How can a binder grip a surface that is mostly polar and charged? On the bacterial transcriptional regulator GltC, this site spreads over helices, strands and loops, with few greasy side chains. A binder must replace the water around polar groups while covering what carbon it can. Ours is a nanobody, and both chains are numbered sequentially, without an antibody scheme.

Target: MDLRQLEYIVEIAEEKNITKAAKKLYITQSALNQTLLKLEKEIGEPLFERSKLNLYLTEIGKIYVEEAKKILEIKKKHMKKLMR

Starting nanobody: EVQLVESGGGLVQAGGSLRLSCAASGFTSGDLDYYWYRQAPGKEREWVAAIYEDGFKLYADSVKGRFTISRDNSKNTVYLQMNSLKPEDTAVYYCNVYKISDDEEDEYYWGQGTQVTVSS

This is the structural model for those sequences.
């Protein structure tokens, strides 16, 4: 589910914490982390820095989240048109 | 009590090799993702390599083909084999663990680092 994966990564970026993001998404932190690691394996680089107290985006992570937000905004606008 | 201890750094001539170790203790789980970072004087820490709990390995482009990350689960130890070293590899190398908990707080650990100096 590509759109769910986009939402998951955006939520991690906003919370800067996988456990807190998982709570907001109503999934386990293990499931959310597995989604993140799968994406990092596919990309070949980490999306988040693990060298600091909080999870901050890497340069590749910033690009991913920026594009993910654009896609999610398009979905949100589409749903609003349907509700009118 | 969680500790990460890096070792194996030193002075080496360009083209030489070093093997870094990161010994982890105090963790209750063996399913850890390990990261190597390095920091040169006056620069930000940069990611070097990662090994995930399932054994999958990632490398920064600057070290691909020269560095190899590996782990020994029986010793809770991660290694970074560094070959064909360049002066640009001179840095303090840090081992990091990010542990996800069922508790409210995720946990971050890193050691004091080990100095690698590559002379030309």
């Amino acid at each position: 589910m590509d759109l769910r994966q986009l939402e998951y990564i955006v939520e991690i970026a906003e919370e800067k914490n996988i456990t807190k993001a998982a709570k907001k998404l109503y999934i386990t932190q293990s499931a959310l982390n597995q989604t993140l690691l799968k994406l990092e394996k596919e990309i070949g680089e980490p999306l988040f820095e693990r060298s600091k107290l909080n999870l901050y985006l890497t340069e590749i992570g910033k690009i991913y989240v920026e594009e993910a937000k654009k896609i999610l905004e398009i979905k949100k606008k589409h749903m609003k048109k349907l509700m009118r | 009590e969680v500790q990460l201890v890096e070792s194996g750094g030193g002075l080496v001539q360009a083209g030489g090799s070093l093997r870094l170790s990161c010994a982890a203790s105090g963790f209750t789980s063996g399913d850890l993702d390990y990261y190597w970072y390095r920091q040169a004087p006056g620069k930000e820490r940069e990611w070097v390599a990662a090994i995930y709990e399932d054994g999958f390995k990632l490398y920064a482009d600057s070290v691909k083909g020269r560095f190899t990350i590996s782990r020994d689960n029986s010793k809770n130890t991660v290694y970074l084999q560094m070959n064909s070293l360049k002066p640009e590899d001179t840095a303090v190398y840090y081992c990091n663990v990010y542990k996800i908990s069922d508790d409210e707080e995720d946990e971050y650990y890193w050691g004091q680092g080990t100095q690698v100096t590559v002379s030309s």

Every structure and effect here comes from computer prediction, with nothing measured. Each mutant is compared with the working design, the best so far.

## Mutant 1: position 101

Does S101I in CDR3 weaken the interaction?

Result: Yes, it is predicted to weaken greatly, and no reliable pose emerges. Binder Ser101 hydrogen-bonds to target Thr19 and Gln29 through its backbone. Isoleucine keeps that backbone, so its branched bulk may instead disturb the loop's shape.

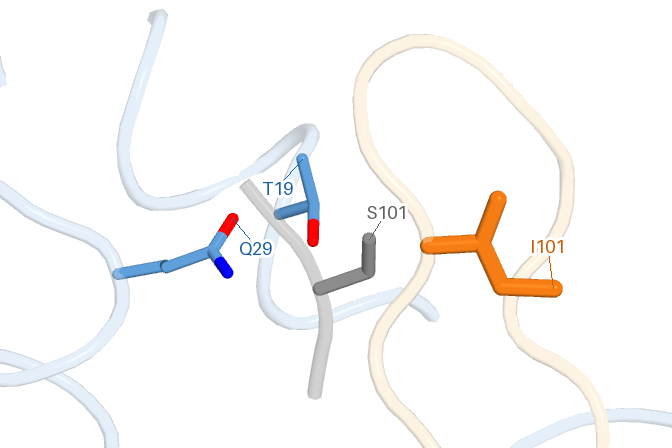
S101I beside target Thr19 and Gln29, with the old side chain gray, the new one orange and target residues blue. Here and below, any dashes link polar atoms that lie close in one sampled model; the description keeps to bonds found in a majority of the models.

## Mutant 2: positions 35 and 100

How do Y35E and I100F affect affinity?

Result: Predicted affinity falls steeply, and the binder cannot be placed with confidence. In CDR1, Tyr35 lies against target Arg50 and hydrogen-bonds to it, while binder Ile100 nestles among target Ile18, Gln29 and Asn33. Glutamate complements arginine's charge but lacks a ring, and phenylalanine may crowd its neighbours. Either could be responsible.

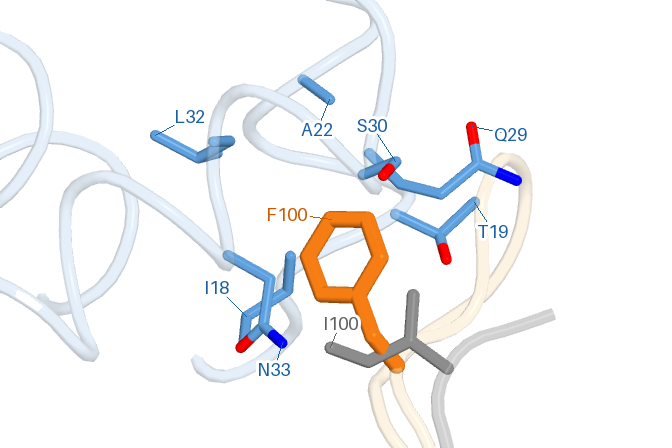
I100F, laid onto the earlier pose, near target Ile18, Gln29 and Asn33.

## Mutant 3: positions 98 and 100

Can you tell whether Y98K with I100V damages the interface?

Result: Yes, modelled binding suffers badly, leaving no dependable pose. Binder Tyr98 covers target Ile18, Arg50 and Leu55 and hydrogen-bonds to the Ile18 backbone. Lysine would put positive charge near that arginine, and valine trims the neighbouring CDR3 contact.

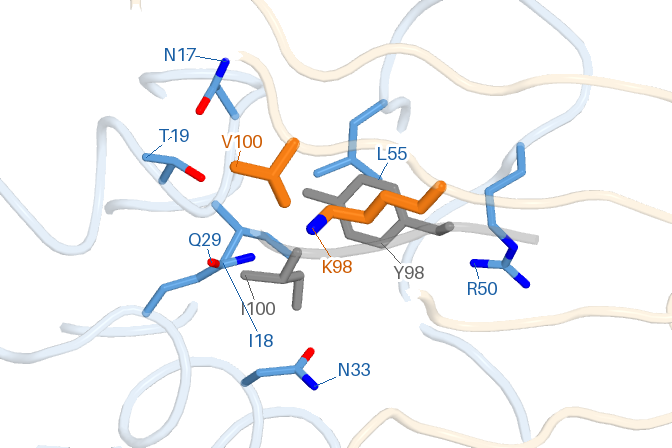
Y98K and I100V near target Ile18, Gln29, Asn33, Arg50 and Leu55.

## Mutant 4: positions 106 and 108

Do D106N and Y108G in CDR3 weaken the interaction?

Result: No, it is predicted to tighten, and this becomes the working design. Binder Asp106 hydrogen-bonded to target Thr19 and the Ile18 and Thr19 backbones; neutral Asn106 bonds to target Asn17 and Thr19. Binder Tyr108 lay along target Lys52 to Asn54, bonding to the Leu53 and Leu55 backbones, whereas Gly108 pairs its own backbone with those of target Ser51 and Lys52.

Elsewhere, binder Glu104 reaches target Asn17 and Thr19, and binder Tyr37 trades its hydrogen bonds for simple contact with target Glu49. Shedding the ring may let the main chains approach, though neither swap can be credited alone.

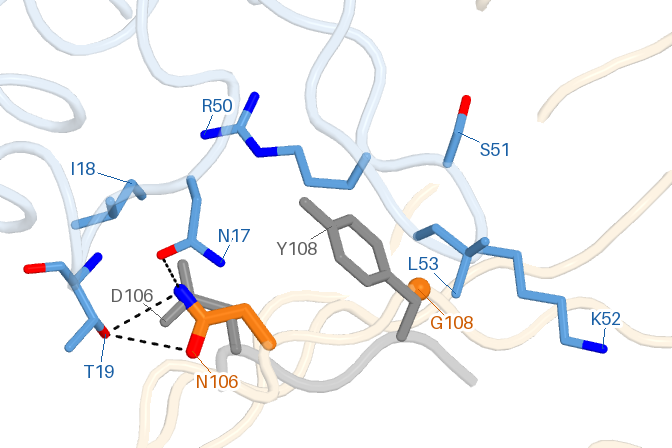
D106N and Y108G near target Asn17, Thr19, Ser51 and Lys52.

## Mutant 5: positions 56 and 105

What do F56H and E105P do to affinity?

Result: Computed affinity drops sharply, and the pose shifts. In CDR2, histidine rests on target Lys41 as phenylalanine did, and neither residue at binder position 105 makes lasting contact. Yet binder Ile100 and Asp102 lose their contacts with target Gln29, and binder Ser101 its bond to target Thr19. Proline may reshape CDR3, but histidine could contribute.

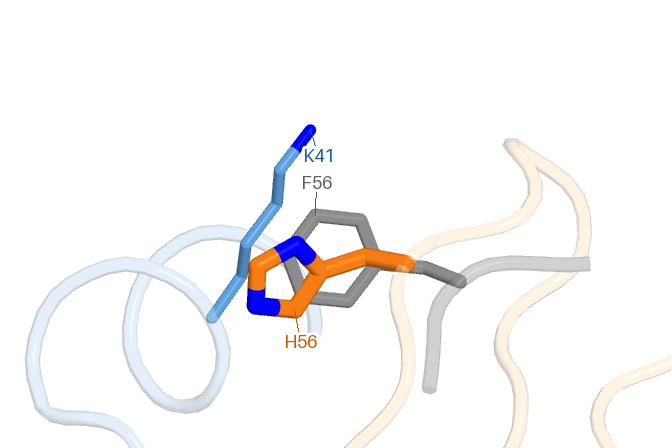
F56H beside target Lys41.

## Mutant 6: positions 98 and 106

Is the interface damaged by Y98L with N106D?

Result: Yes, binding is expected to suffer severely, with no trustworthy pose. Leucine offers target Arg50 and Leu55 less surface than tyrosine's ring. Aspartate restores a charge where binder Asn106 bonded to target Asn17 and Thr19, and can no longer donate a side-chain hydrogen bond.

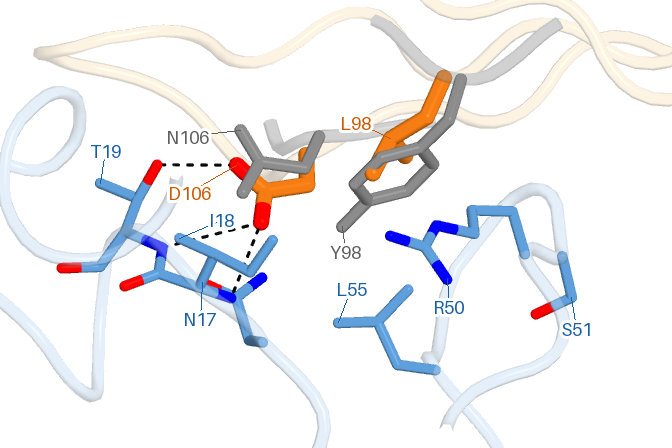
Y98L and N106D near target Asn17, Thr19, Arg50 and Leu55.

## Mutant 7: positions 54 and 106

Do D54N and N106D weaken the interaction?

Result: Yes, it weakens in the prediction. In CDR2, Asp54 forms a salt bridge with target Lys41; asparagine loses it and only grazes target Gln34 and Leu37. Binder Tyr52 also leaves that lysine, while binder Asp106 regains its bonds to target Ile18 and Thr19. The missing charge pair is a plausible, unisolated cause.

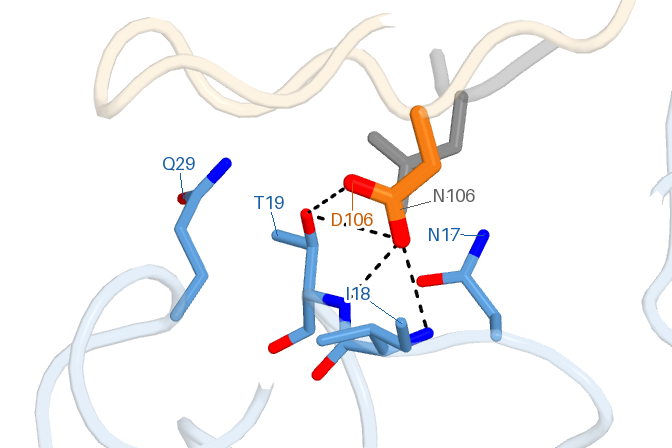
N106D near target Asn17, Ile18, Thr19 and Gln29.

## Mutant 8: position 107

What effect does E107R have on affinity?

Result: Predicted affinity hardly changes, and the swap is not kept. Binder Glu107 leans on target Lys52, whereas arginine merely brushes target Ser51 and Lys52. Tolerating a charge reversal suggests that this CDR3 side chain contributes little.

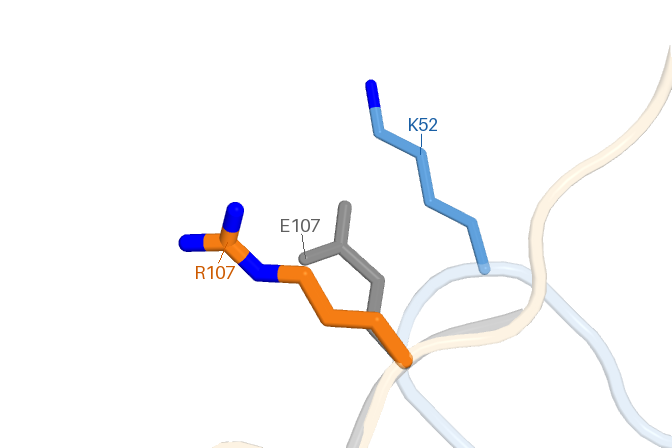
E107R beside target Lys52.

## Mutant 9: positions 98 and 100

Can you tell whether Y98L with I100L harms the interface?

Result: Yes, computed binding suffers. Binder Leu98 still meets target Arg50 and Leu55, and binder Leu100 keeps target Asn33 while exchanging Gln29 for Ile18. The contacts do not clearly explain the loss, although leucine may fit less snugly at either position.

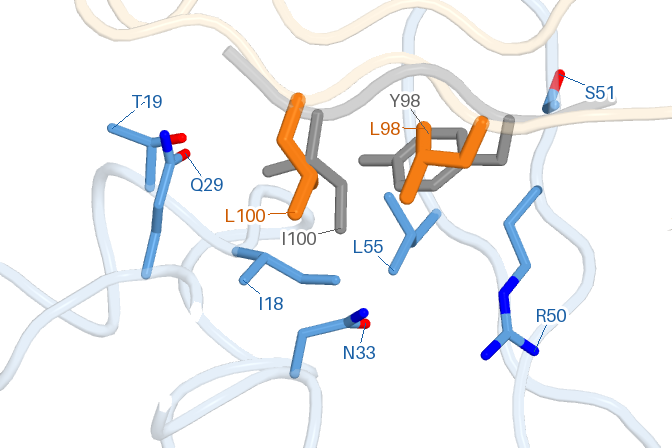
Y98L and I100L near target Ile18, Gln29, Asn33, Arg50 and Leu55.

## Mutant 10: positions 54 and 56

Do D54W and F56Q weaken the interaction?

Result: Yes, the predicted weakening is large, and no convincing pose remains. Both binder positions face target Lys41. Tryptophan removes the charge that pairs with its tip, and glutamine removes the ring that lies against it.

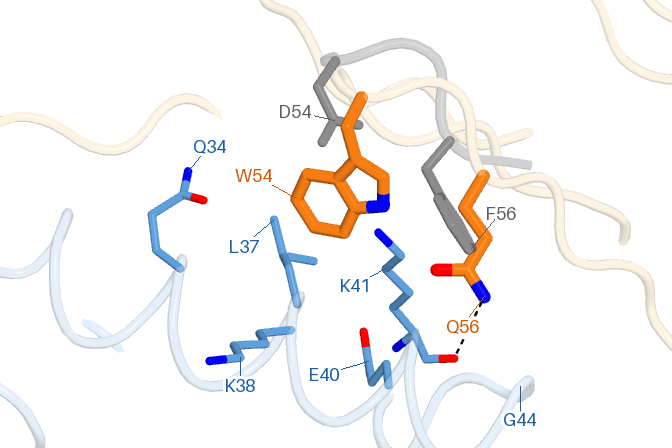
D54W and F56Q near target Leu37, Glu40 and Lys41.

## Mutant 11: positions 96 and 107

How do N96D and E107W affect affinity?

Result: Modelled affinity plunges, and the binder's placement is uncertain. Binder Asn96 hydrogen-bonds to the backbone of target Arg50, a bond aspartate could not keep if it requires a donor. Tryptophan adds bulk beside target Lys52. Since arginine is tolerated there, N96D is the likelier culprit, though this is unproven.

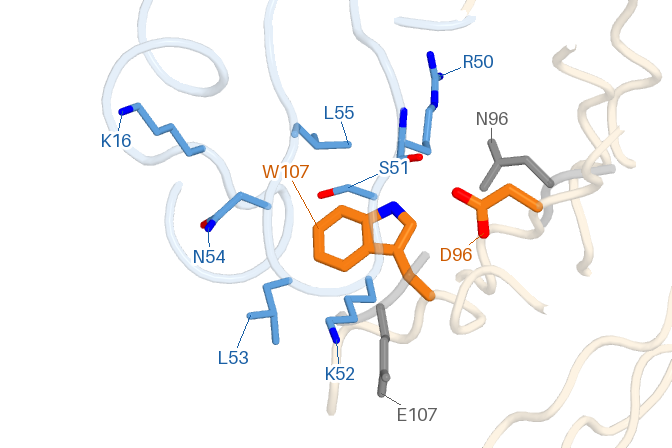
N96D and E107W near target Arg50, Ser51 and Lys52.

## Mutant 12: positions 56 and 98

Is the interface damaged by F56Y with Y98L?

Result: Yes, binding is predicted to suffer. Binder Tyr56 preserves the ring contact with target Lys41, but binder Leu98 holds only target Arg50, losing Leu55. Binder Asn106 and Trp110 also let go of target Asn17 and Glu49, respectively. Y98L recurs in weaker mutants, which casts suspicion on it.

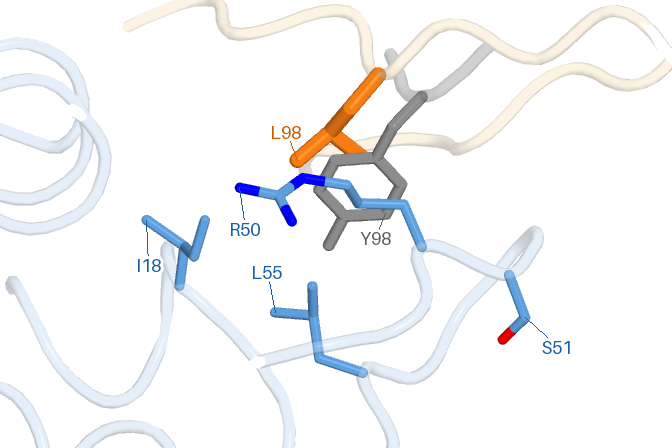
Y98L near target Ile18, Arg50 and Leu55.

## Mutant 13: positions 98 and 100

Do Y98A and I100L weaken the interaction?

Result: Yes, drastically in the prediction, with no credible pose. This differs from the milder mutant 9 only by alanine in place of leucine at binder position 98. A lone methyl group probably leaves a gap over target Arg50 and Leu55.

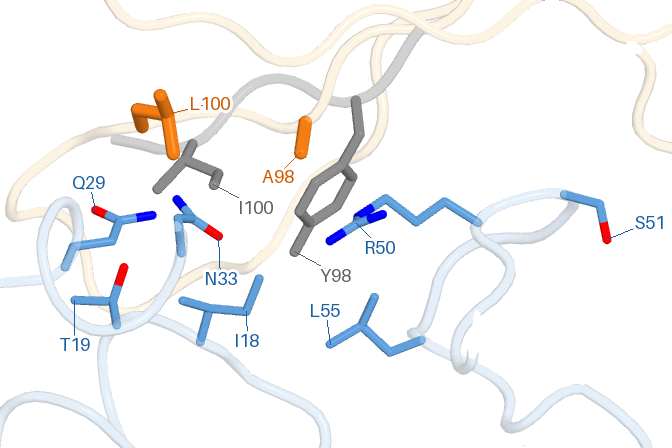
Y98A and I100L near target Gln29, Asn33, Arg50 and Leu55.

## Mutant 14: position 106

What does N106S do to affinity?

Result: Predicted affinity increases, making this the working design. Binder Asn106 bonded to target Asn17 and Thr19; serine bonds to target Thr19 and Gln29 through its backbone, and to Gln29 through its hydroxyl. The smaller side chain seems to let CDR3 resettle. Binder Ser101 switches from target Thr19 to Gln29, while binder Asp102 and Glu104 lose earlier bonds. Binder Tyr98 regains target Ile18, and binder Asp33 bonds to target Asn33.

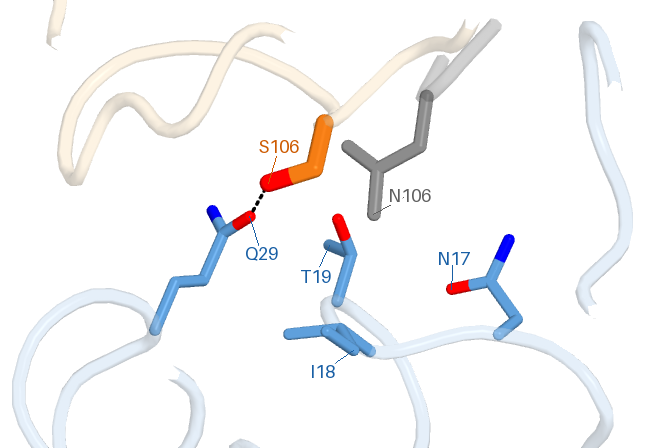
N106S near target Asn17, Thr19 and Gln29.

## Mutant 15: positions 33 and 52

Can you tell whether D33E with Y52I damages the interface?

Result: Yes, computed binding suffers heavily, and no firm pose is found. Glutamate lengthens the CDR1 side chain that bonds to target Asn33. In CDR2, isoleucine lacks both the ring of Tyr52, which covers target Leu37 and Lys41, and its hydroxyl, which bonds to target Glu40. Their shares of the loss are unknown.

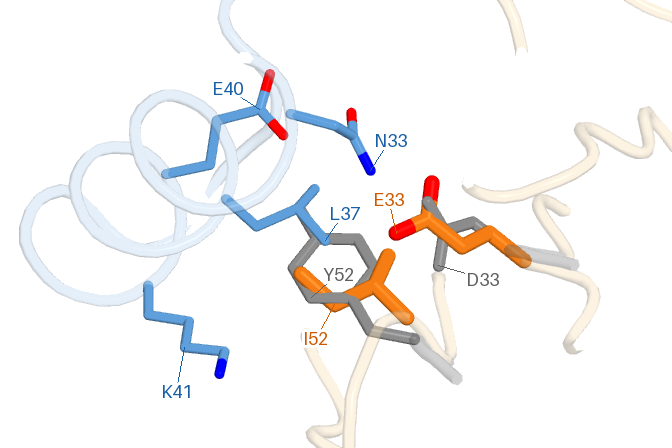
D33E and Y52I, laid onto the earlier pose, near target Asn33, Leu37, Glu40 and Lys41.

## Mutant 16: position 58

Does L58H in CDR2 weaken the interaction?

Result: Yes, it is predicted to weaken greatly, and the binder adopts another pose. Binder Leu58 sits against target Gly44 and Glu45, whereas histidine ends up by target Leu37 and Lys41. A polar ring may fit poorly where leucine lay close to the backbone.

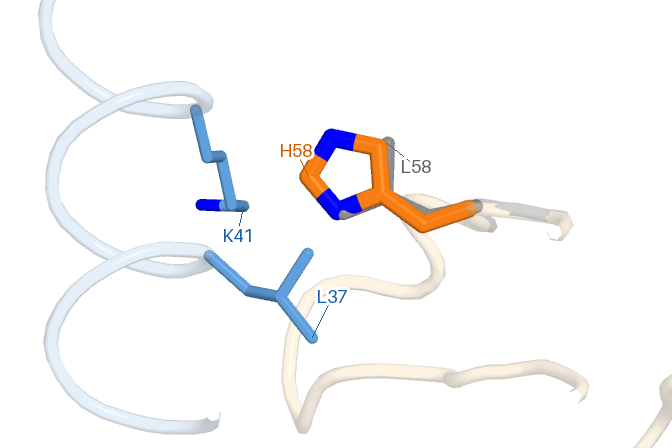
L58H, with the old binder laid onto the new pose, near target Leu37 and Lys41.

## What this target wants

Mutant 14 is the best design, carrying D106S and Y108G relative to the start. Its predicted binding is far better, and its modelled interface is confident.

Final nanobody: EVQLVESGGGLVQAGGSLRLSCAASGFTSGDLDYYWYRQAPGKEREWVAAIYEDGFKLYADSVKGRFTISRDNSKNTVYLQMNSLKPEDTAVYYCNVYKISDDEESEGYWGQGTQVTVSS

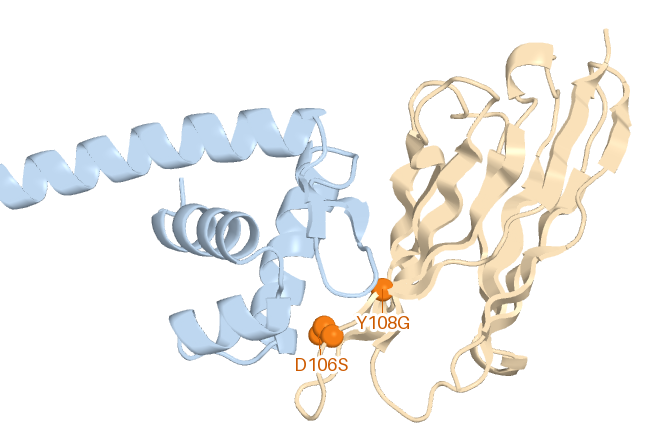
The final complex, with the target pale blue, the binder pale orange and side chains that differ from the start as orange spheres.

The predictions favor keeping the binder's aromatic and aliphatic core: Tyr35 and Tyr98 around target Arg50, Ile100 among target Ile18, Gln29 and Asn33, and Leu58 against target Gly44 and Glu45. Target Lys41 appears to want binder rings at 52 and 56 and a negative charge at 54. Binder Asn96 supplies a neutral amide to the target Arg50 backbone. Most of these preferences are inferred from paired swaps.

In CDR3, the predictions favor small residues that allow backbone hydrogen bonds: serine at 101 and 106 by target Thr19 and Gln29, and glycine at 108 by target Ser51 and Lys52. Binder position 107 tolerates either charge. Avoid branched bulk at binder position 101, histidine at 58 and loss of the ring at 98, and be wary of proline at 105.